Biochemist: The target is a bacterial peptidase A2 domain-containing protein: MQFIEHDGLIFIPITLGYNSKSYQVTDCILDTGSAGTIIDVDLIGFNPKIPGILKRLHGIGGHQDVVAQQVDFIKIENCRLENILVEFGDLKNSYGIKGILGTNLLRFMNFYLNFNQREIEFFFNE

The starting nanobody, numbered sequentially, is: QVQLVESGGGLVQAGDSLRLSCAASGRTFSVIAVGWFRQAPGKERERVASIRLIDGKTDYADSVKGRFTISRDNAKRTLYLQMNTLKPEDTAVYYCAAARTLYTDYWGQGTQVTVSS

Computed backbone of the complex, before any changes:
């Protein structure tokens, strides 16, 4: 698939299955240096009744609370992953981004980056 | 490995201006925000100014609005803080910082700014 590069950041689209609905998140940062995956809470119909863990974050973008919940699935290209813990918080107002895909997700895939062609290819670990 | 190195601090008089610089060295990494923090003796570190990188939107602490300006030069990998109309209460160690994610921040060693009456 094609990726977008902006200021050294790699952006890819994903499909997020959450609360029995499917959402297209078009600009998620691919970040092998992040342990967790976080999605902007305003991109989905957030349901606080789904069991979750409250976390408090301090950062350059300010203070915020995030809620970690297990989602139905995350799909990247032809790779579908289930039982992924995703944190929901304010990425849009704090950082102007939609999501960050961390190693809690990426560790289950192999992928190849071609920067000359702005292409990334995902495949299962076998 | 990335190092952030601040410079441009010093002793100045109230009402003076000063420009801080922060240079990144080492391997390039992607960040989502950069900013300046300060810590006065016996006080907690506070955010002074920040830039989010996707759109360049800036944010400032109320105590410095209208006096301080944060700016960035991507070609030089350098972050600046222009400090105008300095006051004694601006005396602190100033740190630059870069956020890679909500969980991962990199910090400089700090540069002292002292503003005398």

Structural biologist: All structures and effects on binding here come from a prediction model, not from measurement.

Biochemist: What do the nanobody replacements R52Q, D55N, T101N and D105E do together?

Structural biologist: In CDR2, Arg52 hydrogen-bonds to the target backbone at Lys92 and Asn93, while Asp55 has no stable partner. In CDR3, Thr101 meets target Ser34 and Asp105 grazes His58 and Gly59. The variant is a better predicted binder and becomes the template for further replacements. Gln52 bonds to the target backbone at Asn93, Ser94 and Gly96, Asn101 to Asp31 and Gly33, and Glu105 to the Ile60 backbone. These bonds may help, but no single replacement can take the credit.

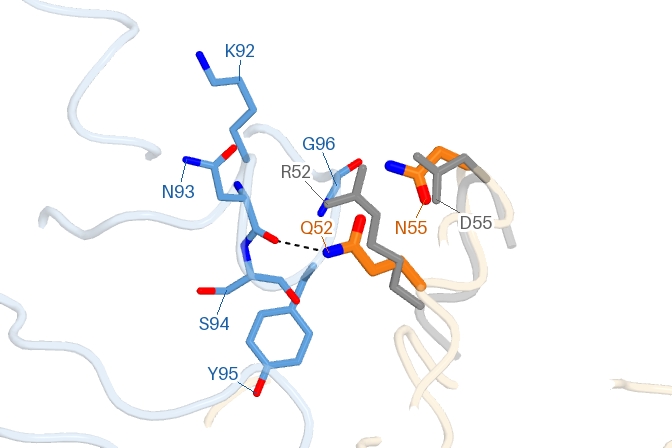
R52Q and D55N by target Lys92 to Gly96, with old side chains gray, new ones orange and target residues blue. These views use one predicted model apiece and draw its polar contacts as dashes; the text goes by what most predictions agree on, which may be fewer bonds.

Biochemist: How about A98P, in CDR3?

Structural biologist: Ala98 only brushes target Ile60. The predicted loss is large, with no reliable binding pose. Proline may distort the base of the loop.

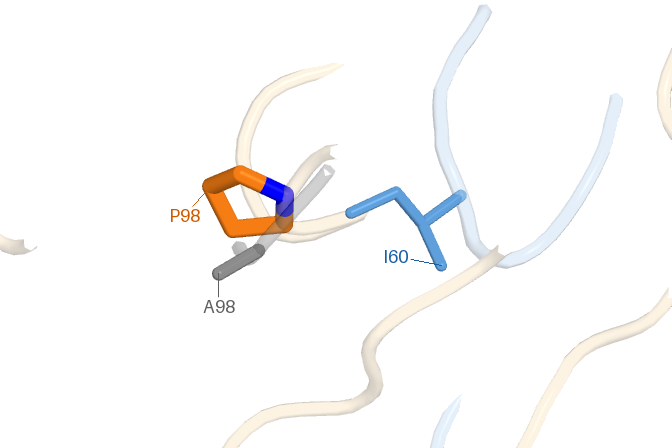
A98P by target Ile60, overlaid on the template's pose.

Biochemist: What does Q52S do?

Structural biologist: Gln52 bonds to the target backbone and lies against Ser94 and Tyr95. The replacement is predicted to impair binding severely, and the model cannot place the nanobody with confidence. Serine is probably too short to keep those bonds.

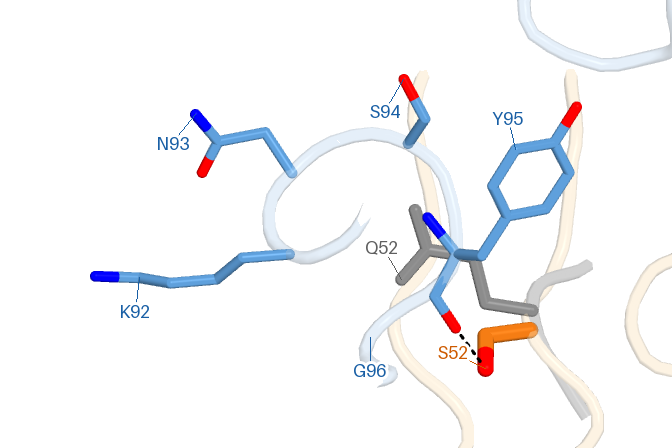
Q52S by target Lys92 to Gly96.

Biochemist: And V31I, S50G, Q52R and I54V combined?

Structural biologist: Val31 skims target Leu9, Ser50 skims Ile60, Gln52 holds the backbone, and Ile54 rests on Phe11 and Ile97. The predicted effect is negative. Val54 keeps those hydrophobic partners, but Gly50 makes no lasting contact, and Arg52 retains only the bond to Asn93. Asn101 also releases target Asp31, so weaker hydrogen bonding may be responsible.

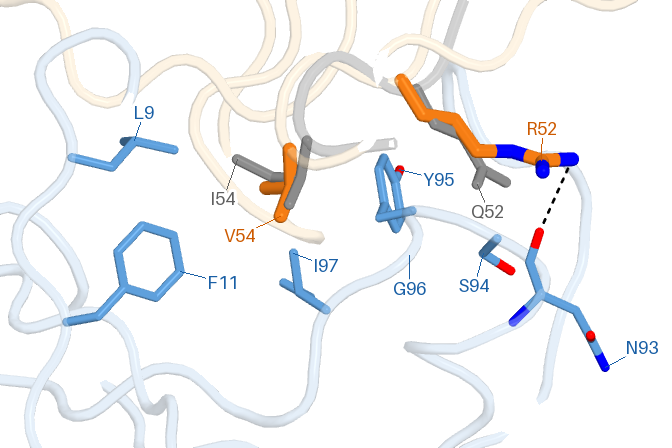
Q52R and I54V near target Phe11, Asn93, Tyr95 and Ile97.

Biochemist: What about S50M by itself?

Structural biologist: Ser50, in CDR2, hardly reaches target Ile60. This is a predicted gain, and the template now carries it. Met50 nestles against target Ile60, Gly61 and Tyr95, and framework Trp107 also meets Ile60. The longer, nonpolar chain probably fills space that serine leaves empty.

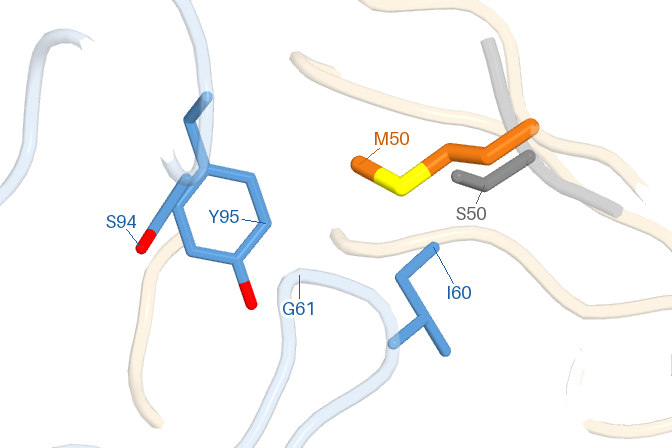
S50M by target Ile60, Gly61 and Tyr95.

Biochemist: Does E105Q matter?

Structural biologist: Glu105 lies against target Gly59 and bonds to the Ile60 backbone. Predicted binding is essentially unchanged, so the template stays. Gln105 makes the same contacts, suggesting the charge is dispensable.

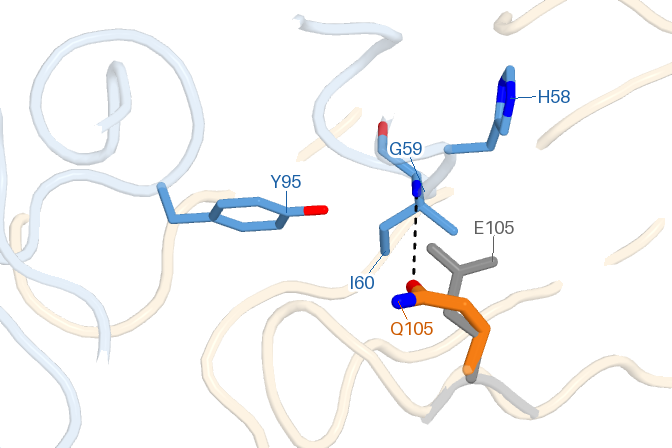
E105Q by target Gly59 and Ile60.

Biochemist: How do S30G, V31L, M50S and Q52R fare together?

Structural biologist: In CDR1, Ser30 bonds to the target backbone at Asp7 and Gly8, with Val31 lightly alongside. Met50 covers target Ile60, and Gln52 bonds to Asn93 and Ser94. This is a poorer predicted binder. Ser50 gives up methionine's packing, Arg52 loses the Ser94 bond, and salt bridges to target Asp7 and Asp31 disappear. Any of these could contribute.

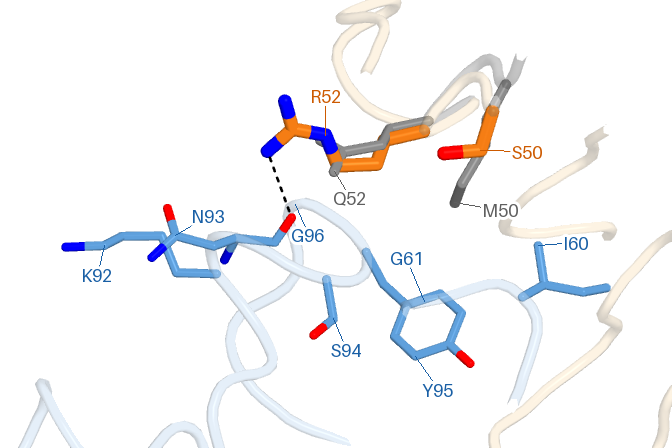
Q52R and M50S near target Ile60, Gly61 and Lys92 to Gly96.

Biochemist: And S30G with N101S?

Structural biologist: Ser30 bonds to the target's Asp7–Gly8 backbone, and Asn101 to its Asp31. The pair is expected to hurt. Both smaller residues only graze the target, so the missing hydrogen bonds are a plausible cause.

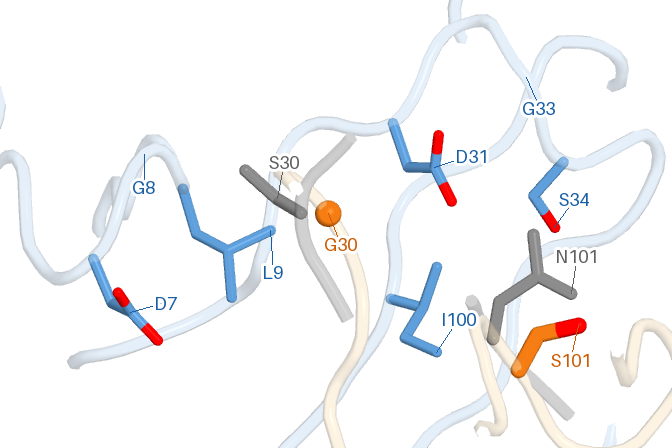
S30G and N101S near target Asp7, Gly8 and Asp31.

Biochemist: What happens with A99I and L102T in CDR3?

Structural biologist: Ala99 touches target Ile60, while Leu102 sits among Leu57, Leu91 and Tyr95. The variant is a much poorer predicted binder. Ile99 shifts to target Tyr95, and Thr102 trades leucine's partners for Ile38. Polar threonine may suit that hydrophobic patch badly, though branched isoleucine could also disturb the loop.

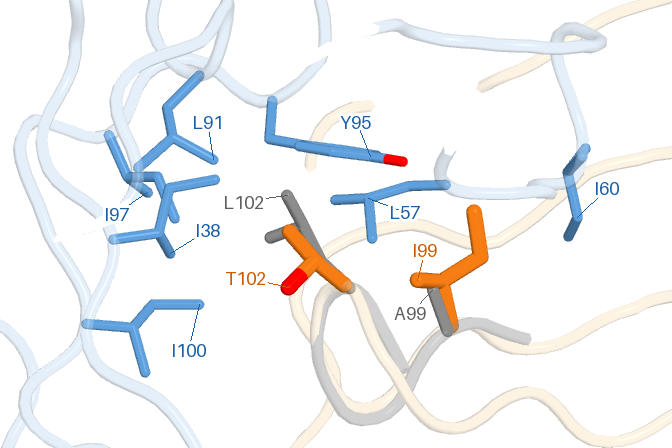
L102T and A99I near target Ile38, Ile60, Leu91 and Tyr95.

Biochemist: And A99L alone?

Structural biologist: Ala99 leans on target Ile60. The predicted effect is neutral, and the template keeps alanine. Leu99 spreads over target His58, Gly59, Ile60 and Tyr95, but Met50 loses packing and framework Arg47 loses its bond to Ile60. The changes may cancel.

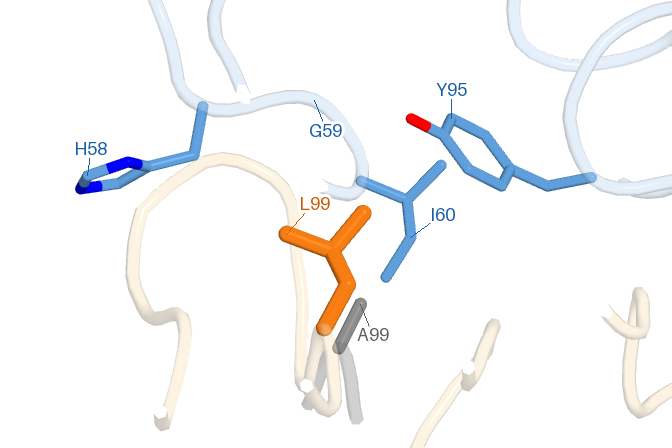
A99L by target His58 to Ile60 and Tyr95.

Biochemist: What of S30G with M50S?

Structural biologist: Ser30 holds the target's Asp7–Gly8 backbone, and Met50 contacts Ile60, Gly61 and Tyr95. The result is a predicted loss. Gly30 and Ser50 make only glancing contact, and Trp107 leaves target Ile60. That fits the earlier benefit of methionine, although glycine may share the blame.

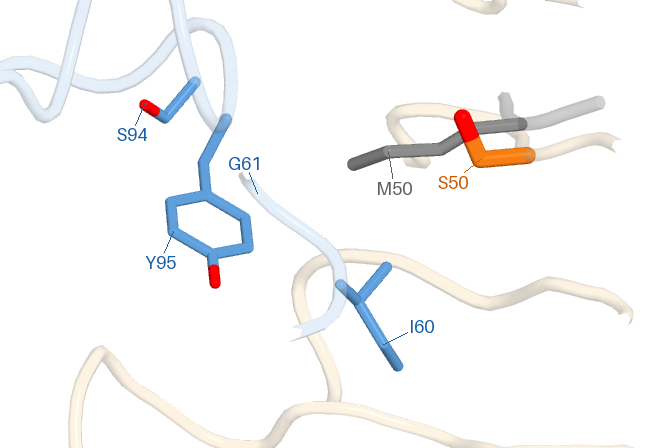
M50S by target Ile60, Gly61 and Tyr95.

Biochemist: What does Y103N change?

Structural biologist: Tyr103, in CDR3, hydrogen-bonds to target Glu87. Predicted binding holds about level, leaving the template as it is. Asn103 finds no stable partner, but Asn101 gains bonds to target Gly33 and Ser34, perhaps compensating.

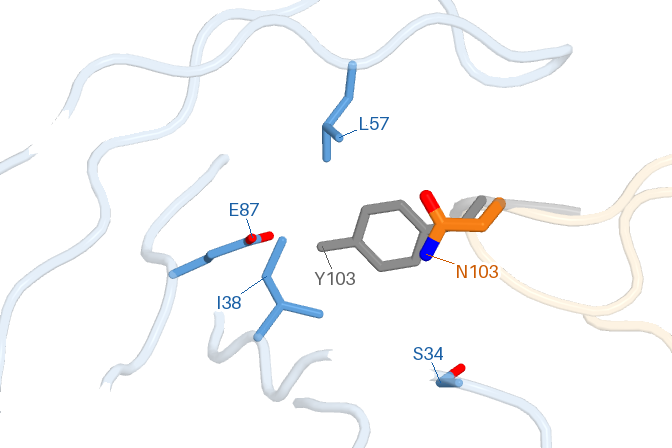
Y103N near target Ser34, Leu57 and Glu87.

Biochemist: How about V31P with L102P?

Structural biologist: Val31 brushes target Asp7 and Leu9, and Leu102 contacts Leu57, Leu91 and Tyr95. The pair is predicted to improve binding and enters the template. Pro31 stays peripheral, while Pro102 fits against target Leu91, Tyr95 and Ile100. Its nonpolar ring plausibly suits that patch, and either proline might stiffen its loop, but their effects cannot be separated.

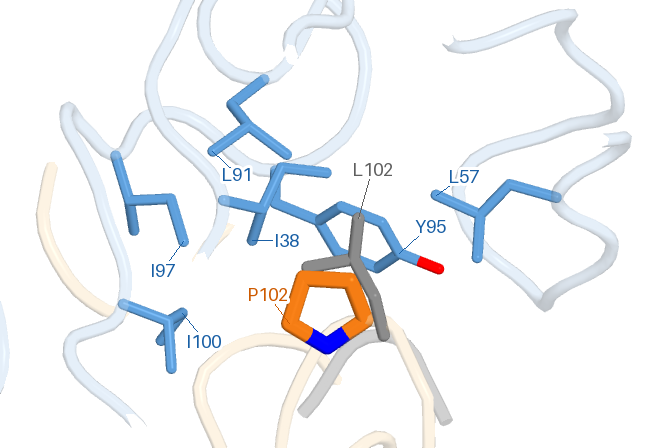
L102P by target Leu91, Tyr95 and Ile100.

Biochemist: And I54S with E105W?

Structural biologist: Ile54 rests on target Phe11 and Ile97, and Glu105 bonds to the Ile60 backbone. They are expected to hurt badly, and no dependable pose emerges. Serine may forfeit hydrophobic contact, or tryptophan may crowd the target loop.

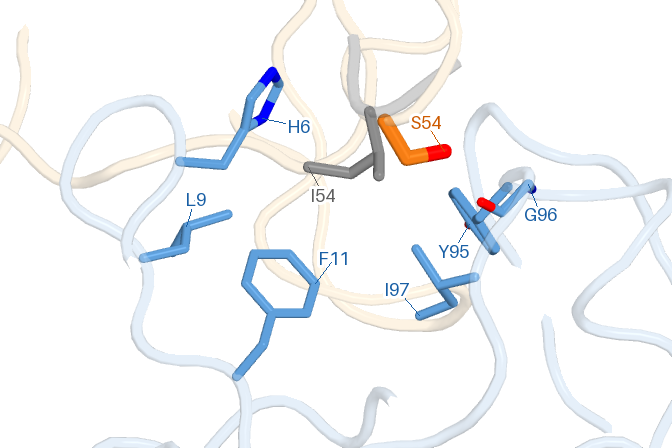
I54S by target Phe11 and Ile97, overlaid on the template's pose.

Biochemist: What do S30G, P31L, V34M and Q52A give?

Structural biologist: Ser30 bonds to target Asp7, Pro31 and Val34 skim Leu9 and Ile60 respectively, and Gln52 bonds to Asn93 and Ser94. The predicted effect is strongly negative. Ala52 still touches target Tyr95 but has no side-chain group for hydrogen bonding. It is a likely contributor, given the serine result, though Arg100 also loses its salt bridge to target Asp31.

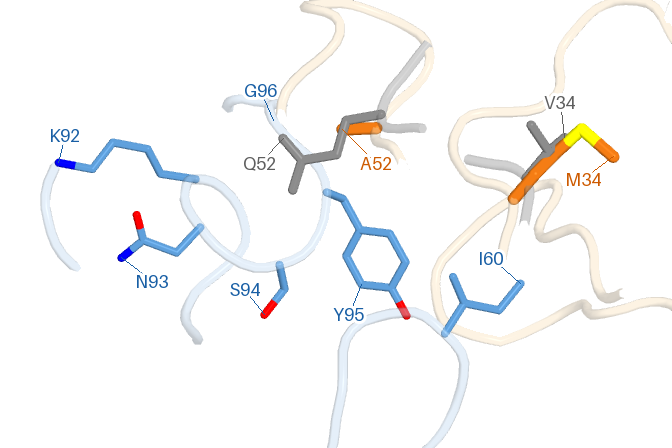
Q52A and V34M near target Ile60 and Lys92 to Gly96.

Biochemist: How does Y103K compare?

Structural biologist: Tyr103 now lies against target Ile38 and Leu57 while bonding to Glu87. There is no clear predicted change, and tyrosine stays. Lys103 keeps that packing and forms a salt bridge with Glu87, apparently an even trade.

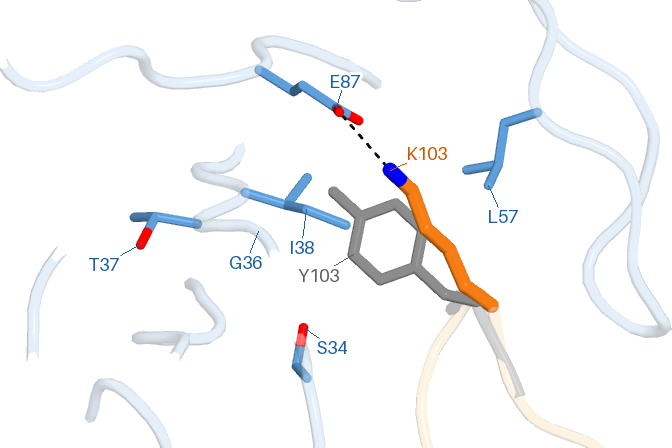
Y103K by target Ile38, Leu57 and Glu87.

Biochemist: What about Q52S in the current template?

Structural biologist: Gln52 bonds to the target backbone at Asn93 and Ser94. Again the predicted loss is large. Ser52 bonds to the Tyr95 backbone instead, which seems a poor substitute for glutamine's reach.

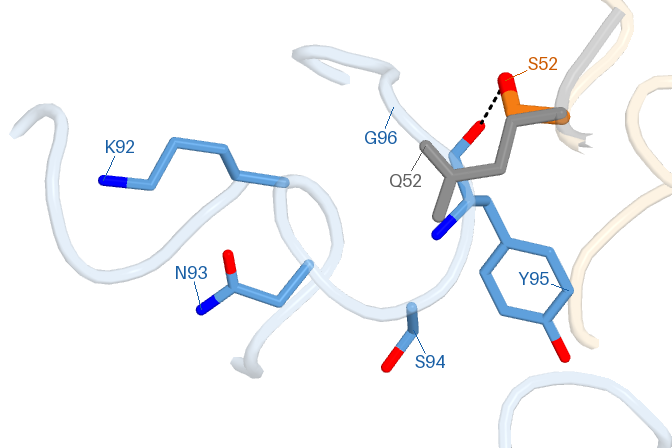
Q52S by target Asn93, Ser94 and Tyr95.

Biochemist: And P31D with R100F?

Structural biologist: The nanobody's Pro31 grazes target Leu9, while Arg100 forms a salt bridge with target Asp31 and touches Gly33. These are predicted to impair binding. The new aspartate remains peripheral, and Phe100 scarcely meets the target. Losing the charge pair is the likelier cause, though losing proline could matter too.

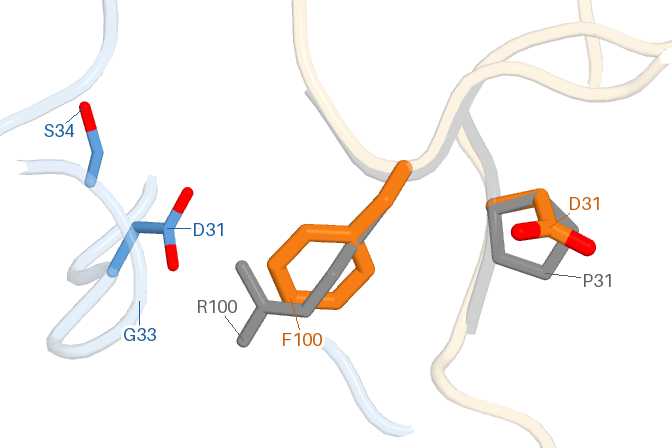
R100F and P31D near target Asp31, Gly33 and Ser34.

Biochemist: Which design comes out best?

Structural biologist: The template carrying V31P, S50M, R52Q, D55N, T101N, L102P and D105E is a far better predicted binder than the start: QVQLVESGGGLVQAGDSLRLSCAASGRTFSPIAVGWFRQAPGKERERVAMIQLINGKTDYADSVKGRFTISRDNAKRTLYLQMNTLKPEDTAVYYCAAARNPYTEYWGQGTQVTVSS

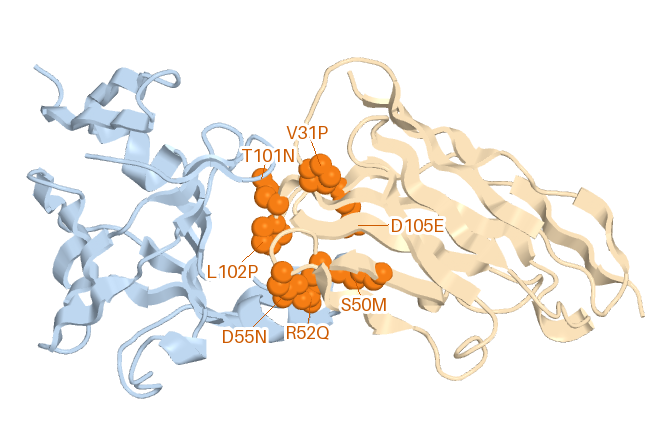
The final complex, with the target pale blue, the nanobody pale orange and changed side chains as orange spheres.

Biochemist: So what does this target want from a binder?

Structural biologist: The predictions favor nonpolar cover for the target's Ile60 and Tyr95, with Met50 spanning both, and Gln52 reaching the backbone at Asn93 and Ser94. Those positions have the clearest support. Combined replacements also suggest keeping Ile54 against target Phe11 and Ile97, Pro102 against Leu91, Tyr95 and Ile100, Ser30 bonded to the Asp7 backbone, and positive Arg100 and polar Asn101 facing Asp31.

There is latitude elsewhere: position 99 accepts alanine or leucine, 103 tyrosine, lysine or asparagine, and 105 glutamate or glutamine. The predictions argue against short side chains at 50 or 52 and against proline at 98. Less certainly, they discourage glycine at 30, small polar residues at 54 or 102, and tryptophan at 105.